# Nanobody variants against a bacterial Suppressor of fused domain protein

Target, a bacterial Suppressor of fused domain protein: MSYEEFIKKLGEEEDWAPGWEAIDEVFDELYPNQTPEHFGTNMLKRAIFGGDQYIDGYSVYSSPNGYKHIVTYGMTQLYAEKDSFGGDWSKWGYEMTMKLSAANTDDCMWAIDVLSNLARYTYTTERYFEPYQLIGNKGEPIKGGSDTAITALLTVSDTEAHGIDTVYGRTDFIQLVGITQPEYEMLKSDISKAQEFVEKLREKYPNLETDTDRTESILF

Starting nanobody, numbered sequentially along the chain: QWQLVESGGGLVQAGGSLRLSCTASGFTFSGFSMGWYRQTAGNEREWVAFIYLNGITNYADSVEGRFTISRDNAKNTVYLQMNSLKPEDTAVYYCAANGFDPKEGEFVRYWGQGTPVTVSS

Computed backbone of the complex, before any changes:
Amino acid sequence: MSYEEFIKKLGEEEDWAPGWEAIDEVFDELYPNQTPEHFGTNMLKRAIFGGDQYIDGYSVYSSPNGYKHIVTYGMTQLYAEKDSFGGDWSKWGYEMTMKLSAANTDDCMWAIDVLSNLARYTYTTERYFEPYQLIGNKGEPIKGGSDTAITALLTVSDTEAHGIDTVYGRTDFIQLVGITQPEYEMLKSDISKAQEFVEKLREKYPNLETDTDRTESILF
Amino acid sequence: QWQLVESGGGLVQAGGSLRLSCTASGFTFSGFSMGWYRQTAGNEREWVAFIYLNGITNYADSVEGRFTISRDNAKNTVYLQMNSLKPEDTAVYYCAANGFDPKEGEFVRYWGQGTPVTVSS
Repeated sequence: MSYEEFIKKLGEEEDWAPGWEAIDEVFDELYPNQTPEHFGTNMLKRAIFGGDQYIDGYSVYSSPNGYKHIVTYGMTQLYAEKDSFGGDWSKWGYEMTMKLSAANTDDCMWAIDVLSNLARYTYTTERYFEPYQLIGNKGEPIKGGSDTAITALLTVSDTEAHGIDTVYGRTDFIQLVGITQPEYEMLKSDISKAQEFVEKLREKYPNLETDTDRTESILF
Repeated sequence: QWQLVESGGGLVQAGGSLRLSCTASGFTFSGFSMGWYRQTAGNEREWVAFIYLNGITNYADSVEGRFTISRDNAKNTVYLQMNSLKPEDTAVYYCAANGFDPKEGEFVRYWGQGTPVTVSS
């Protein structure tokens, strides 16, 4: 889309949200004819959190492969914004995803808390994520209110949600993958193992879905 | 320096009720999900109840229907309402806060010092 076409569309459509639509386009292609469960961040929740909630919404899709696929709306430029046209990257350049072996959306709420915290980290420190980074929890379960052996996260490019070019620049998708404490310690000591670890994990979990019931570690 | 302070523990008869409180300071309370845990002598600490940032709650099977977790962000306080108490609910109860430490770039869990609850038969 040219700058002239962009400005014309800005003038014609009050509710145009090009970045939001780009995210929906990616996920509508993955999950055609599905209406996801959507959680919007309202102004009351932002006021309660002191205005430090940086994600505008979350969608939860149900994969035919038996997992929930969560995507954020707020790490990239979502709305019509004249001065954001034509960049290389839409804001931070990615939305975050998680895939969970969960029976229903209520079992995904811990992951929404995780993603909310990571968004705040990026917005307040200007430190963003790239594939093959580790985020620990000092050996404690990453899912609050559980005894799960999943205690840490590994970032990867989303195995299914590929990036898209928007009028604001590129939007990629960074997936957070739950790992055990022994796996975290192995990868922290030698991050060069991360690609082989992912390949081995995909033998059991082809799209790197996090199973909070997993207790066995992949170590080598 | 962060702090979590539990209160409201004590001795109660079976079938009775008790309300625990946990007041937080030294971190942005509204950015932390909150939980209650308990520990009996000689056993590992076990999860009891949890409240996520969006207000959704989750309970261990042993307390579901009897206990209610809630939070008041204006008071930096999380509560555990314990009803229909049983002798097996006797434990030290701990408040926990789960969030993210931007200085370390990692998730963290903060623990209170605990408040004892005794349920007599």

All structures and binding effects described here were computed, and none was measured.

## CDR2 and the helix around target D113

The first mutant made the edits L53Y and I56W in the starting nanobody, the initial parent. Binder L53 had rested against target D113 and hydrogen-bonded to it through the backbone, while I56 had touched target M109. The mutant was expected to be a much weaker binder, and the parent was kept. Y53 reached target Q53, D113 and S116, and W56 met target F39 and M109, but binder Y52 lost its hydrogen bond to target G144 and binder F50 left target G145. The larger rings may have displaced CDR2, though neither was tested alone.

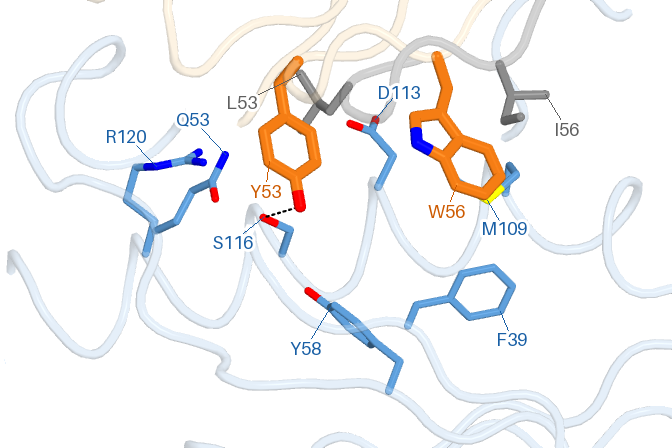
L53Y and I56W near target F39, M109, D113 and S116, with old side chains in gray, new ones in orange and target residues in blue. Throughout, dashed lines are the polar contacts of just the one model drawn; the text counts only contacts that most of the models share.

L53R alone replaced the same leucine beside target D113 with a positively charged residue. The prediction was again for a much weaker binder, and the nanobody could not be placed reliably on the target. Despite the complementary charge, arginine may have been too long for this site.

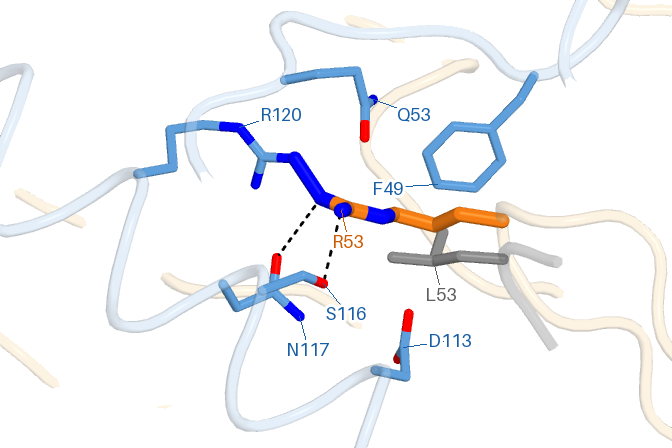
L53R beside target D113, S116, N117 and R120.

## CDR1 and CDR3 near target F49, K138 and Y121

S30G and E104D changed a CDR1 serine that had grazed target F49 and a CDR3 glutamate that had grazed target K138. Together they gave what was expected to be a much weaker binder. G30 stayed in marginal contact with target F49 and G50, and D104 gained a salt bridge to target K138, so the contacts did not explain the result.

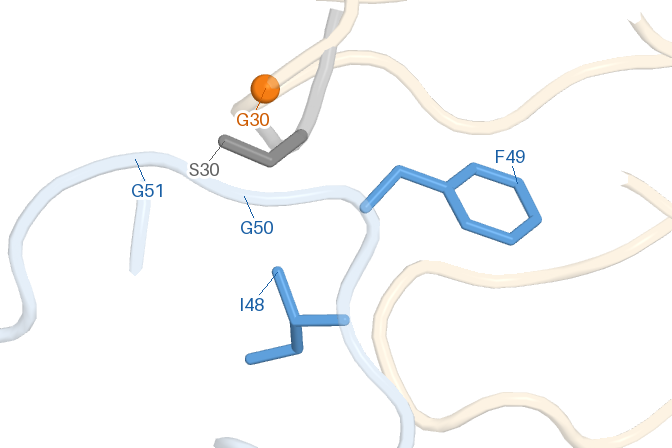
S30G next to target I48, F49, G50 and G51.

P102L replaced a CDR3 proline that had leaned on target Y121. Predicted to be a stronger binder, this mutant became the parent. L102 touched the same tyrosine. Leucine may have covered the aromatic ring better, or removing proline may have let the loop settle more comfortably.

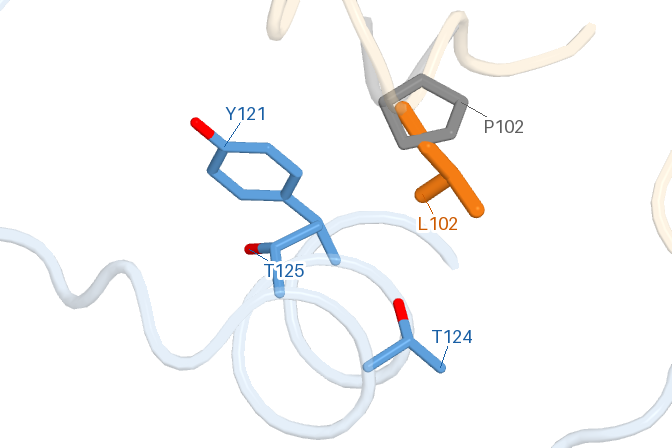
P102L with target Y121, T124 and T125.

## CDR2, CDR3 and the target stretch from I135 to G145

The next mutant paired F50Y with G55N in CDR2. Binder F50 had lain over target G144 and G145, and G55 had only brushed target A47 and I48. Binding was expected to stay about the same, and the edits were not carried forward. Y50 covered the same glycines, N55 found no lasting partner, and binder N54 lost contact with target M109. Glycines leave their backbone exposed, and either flat ring seemed able to lie against it.

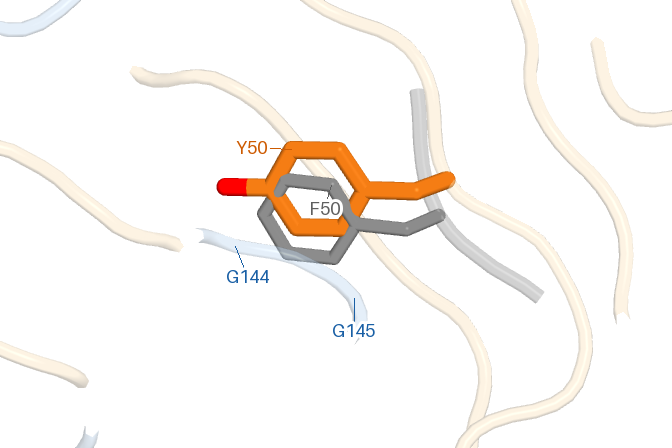
F50Y over target G144 and G145.

L53R was then combined with R109K. In this parent, binder L53 touched target I48 and D113, and binder R109 formed a salt bridge with target E140. A much weaker binder was predicted. R53 made a salt bridge to target D113 and a hydrogen bond to target S116, but also came close to the positive charge of target R120, while K109 hardly reached target E140. Both repulsion and the lost bridge could have contributed, although L53R had already fared badly alone.

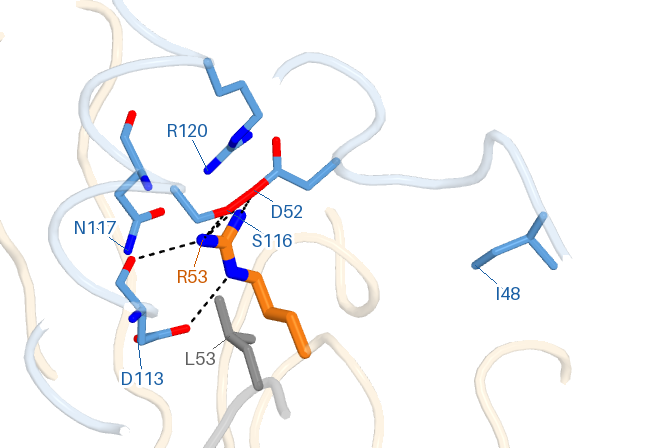
L53R among target I48, D113, S116 and R120.

F107V shortened a CDR3 residue that had nestled among target V114, L118, I135, N137, I142 and L153, with a backbone hydrogen bond to target G136. This mutant was expected to be a much weaker binder and yielded no dependable model of the complex. Valine was probably too small to fill the largely hydrophobic pocket that the ring had occupied.

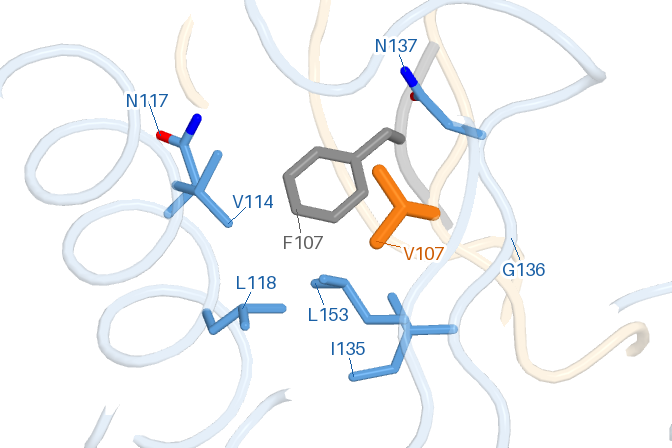
F107V surrounded by target V114, L118, I135, G136 and L153.

## The surface around target R120

G31F put an aromatic ring on a CDR1 position that had made only faint contact with target N117 and R120. The result was expected to be a stronger binder, so G31F joined P102L in the parent. F31 lay against target D52 and R120. It likely covered surface that glycine had left open, and the long side chain and flat charged group of an arginine make a good partner for a ring.

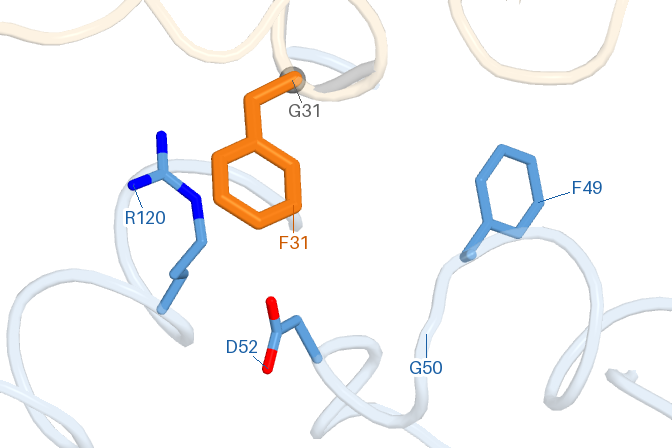
G31F near target F49, D52 and R120.

S30F and F100R came together. Binder S30 had skimmed target F49, whereas F100 had sat against target N117, L118, Y121 and I135. The pair was predicted to make a much weaker binder, with no trustworthy bound arrangement. Placing a positive charge in a mostly nonpolar patch near target R120 was a plausible cause, but the effect of S30F could not be separated from it.

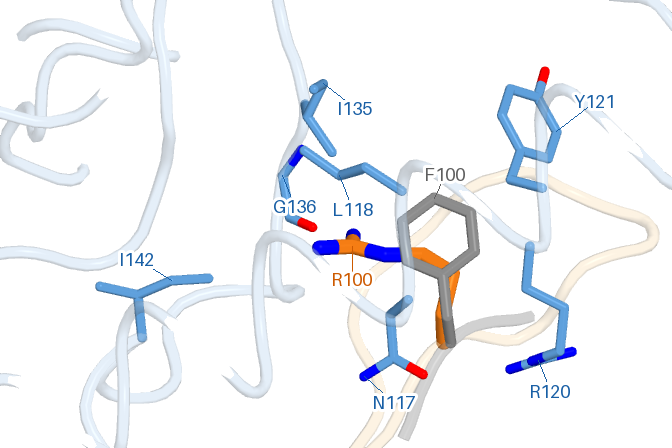
F100R, laid onto the parent's pose, with target N117, L118, R120, Y121 and I135.

## The target loop from E140 to G145

Y52V removed a CDR2 tyrosine that had contacted target W110 and G144 and hydrogen-bonded to the backbone of that glycine. The expected outcome was a much weaker binder, and its position on the target was uncertain. Valine has neither the ring's reach nor its hydroxyl, and either loss may have mattered.

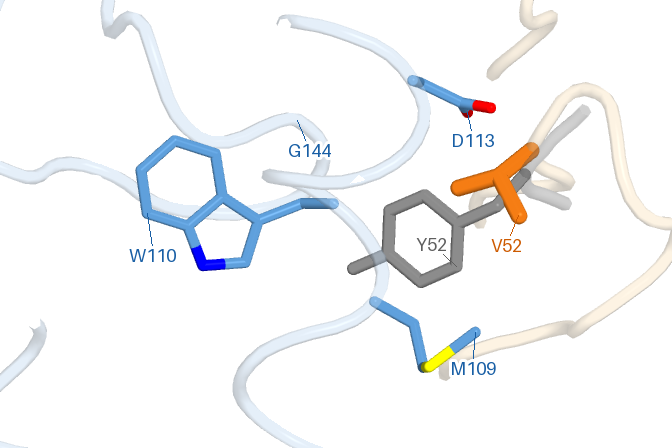
Y52V with target M109, W110, D113 and G144.

F50S and L102I changed the binder ring over target G144 and G145 and the binder leucine on target Y121. This mutant was also expected to be a much weaker binder. I102 still met target Y121, but S50 made no persistent contact. Although binder Y37 picked up target G145, hydrogen bonds from binder Y52 to target G144 and from binder E106 to target Y184 disappeared. Losing the ring may have loosened the hold on the loop, though a cost from isoleucine could not be excluded.

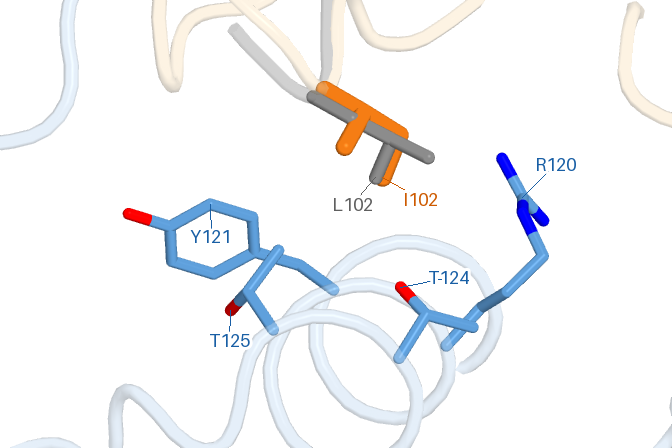
L102I beside target R120, Y121, T124 and T125.

R109M took the charge from the binder arginine that had paired with target E140. The mutant was predicted to be about as strong a binder as the parent, which kept its arginine. The new methionine rested against target E140, and hydrogen bonds appeared from binder S33 to target D113 and from binder N98 to target N137. The salt bridge therefore seemed replaceable, perhaps because these contacts made up for it.

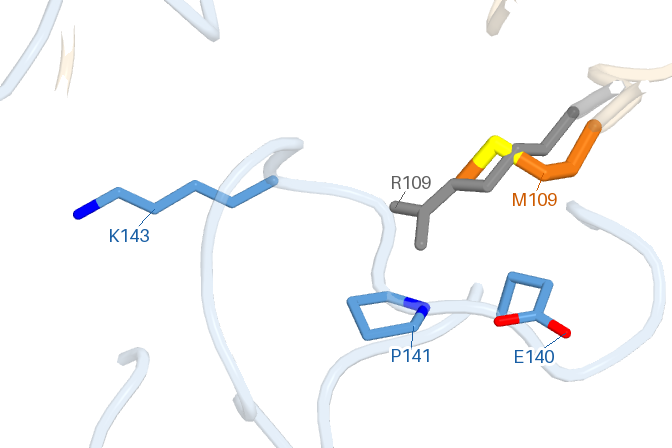
R109M near target E140, P141 and K143.

## CDR1 and CDR2 along target D106 to D113

S33N enlarged a CDR1 serine that had only just reached target D113. Compared with the parent, it was expected to be a much weaker binder. N33 hydrogen-bonded to target D113, but binder L53 lost both its packing and its backbone hydrogen bond there. The asparagine may have competed with CDR2 for the aspartate and disrupted a better arrangement.

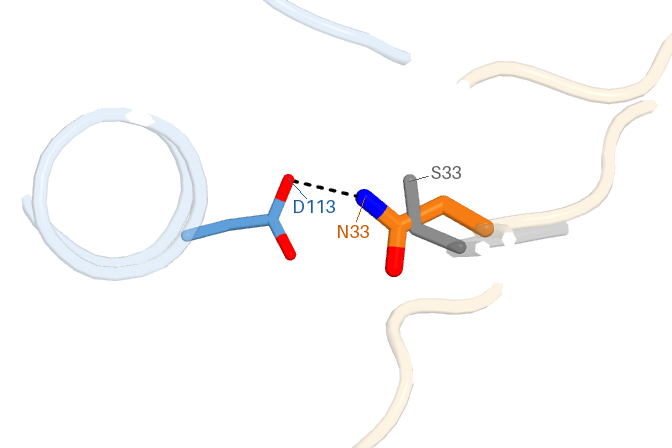
S33N next to target D113.

N54S and I56V trimmed CDR2 residues that had both touched target M109. The prediction was for a stronger binder, and both edits were kept. S54 lightly brushed target I48, M109 and D113, while V56 sat against target D106 and M109. Smaller side chains may have let the loop fit the helix more easily, but neither edit could be credited alone.

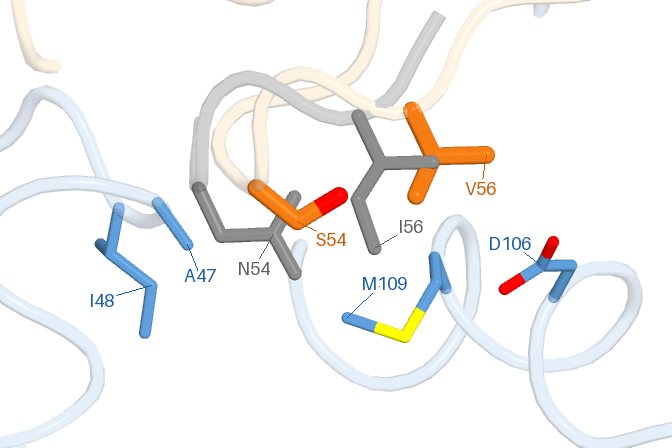
N54S and I56V with target A47, I48, D106 and M109.

## The whole interface

The best design carried G31F, N54S, I56V and P102L. Its interface was modelled with confidence, and it was expected to be a much stronger binder than the starting nanobody.

Final nanobody: QWQLVESGGGLVQAGGSLRLSCTASGFTFSFFSMGWYRQTAGNEREWVAFIYLSGVTNYADSVEGRFTISRDNAKNTVYLQMNSLKPEDTAVYYCAANGFDLKEGEFVRYWGQGTPVTVSS

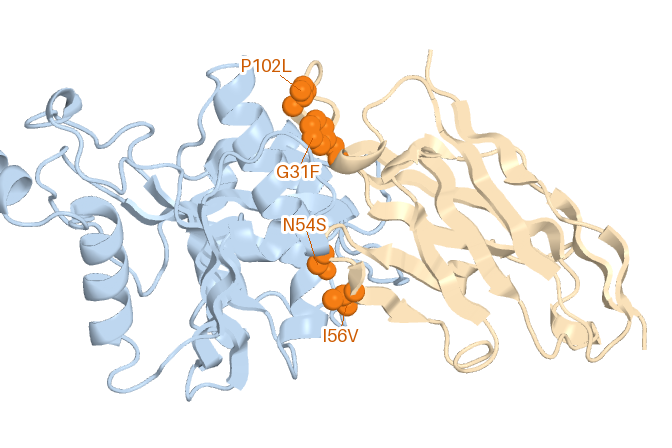
The final complex, with the target in pale blue, the binder in pale orange and side chains that differ from the start as orange spheres.

The predictions favored a binder built around aromatic side chains. In CDR3, F107 filled the pocket around target V114, L118 and I135, with F100 on the adjoining patch. In CDR2, Y52 spanned target W110 and G144, and phenylalanine or tyrosine at position 50 covered the target's glycines. Single edits supported the roles of binder F107 and Y52, while the evidence for F100 and F50 came from paired edits. Backbone hydrogen bonds from binder L53, F107 and V108 to target D113, G136 and N137, respectively, accompanied this core.

Around it, the predictions favored phenylalanine at binder position 31 against target R120, leucine at 102 against target Y121, and the small serine and valine pair at 54 and 56. Binder position 109 accepted arginine or methionine. They disfavored shrinking the core rings, arginine at 53 and asparagine at 33, as well as the paired edits that put large rings at 53 and 56, added a charge at 100 or changed S30. A new hydrogen bond or salt bridge was not enough to improve predicted binding, particularly where existing CDR2 contacts were lost.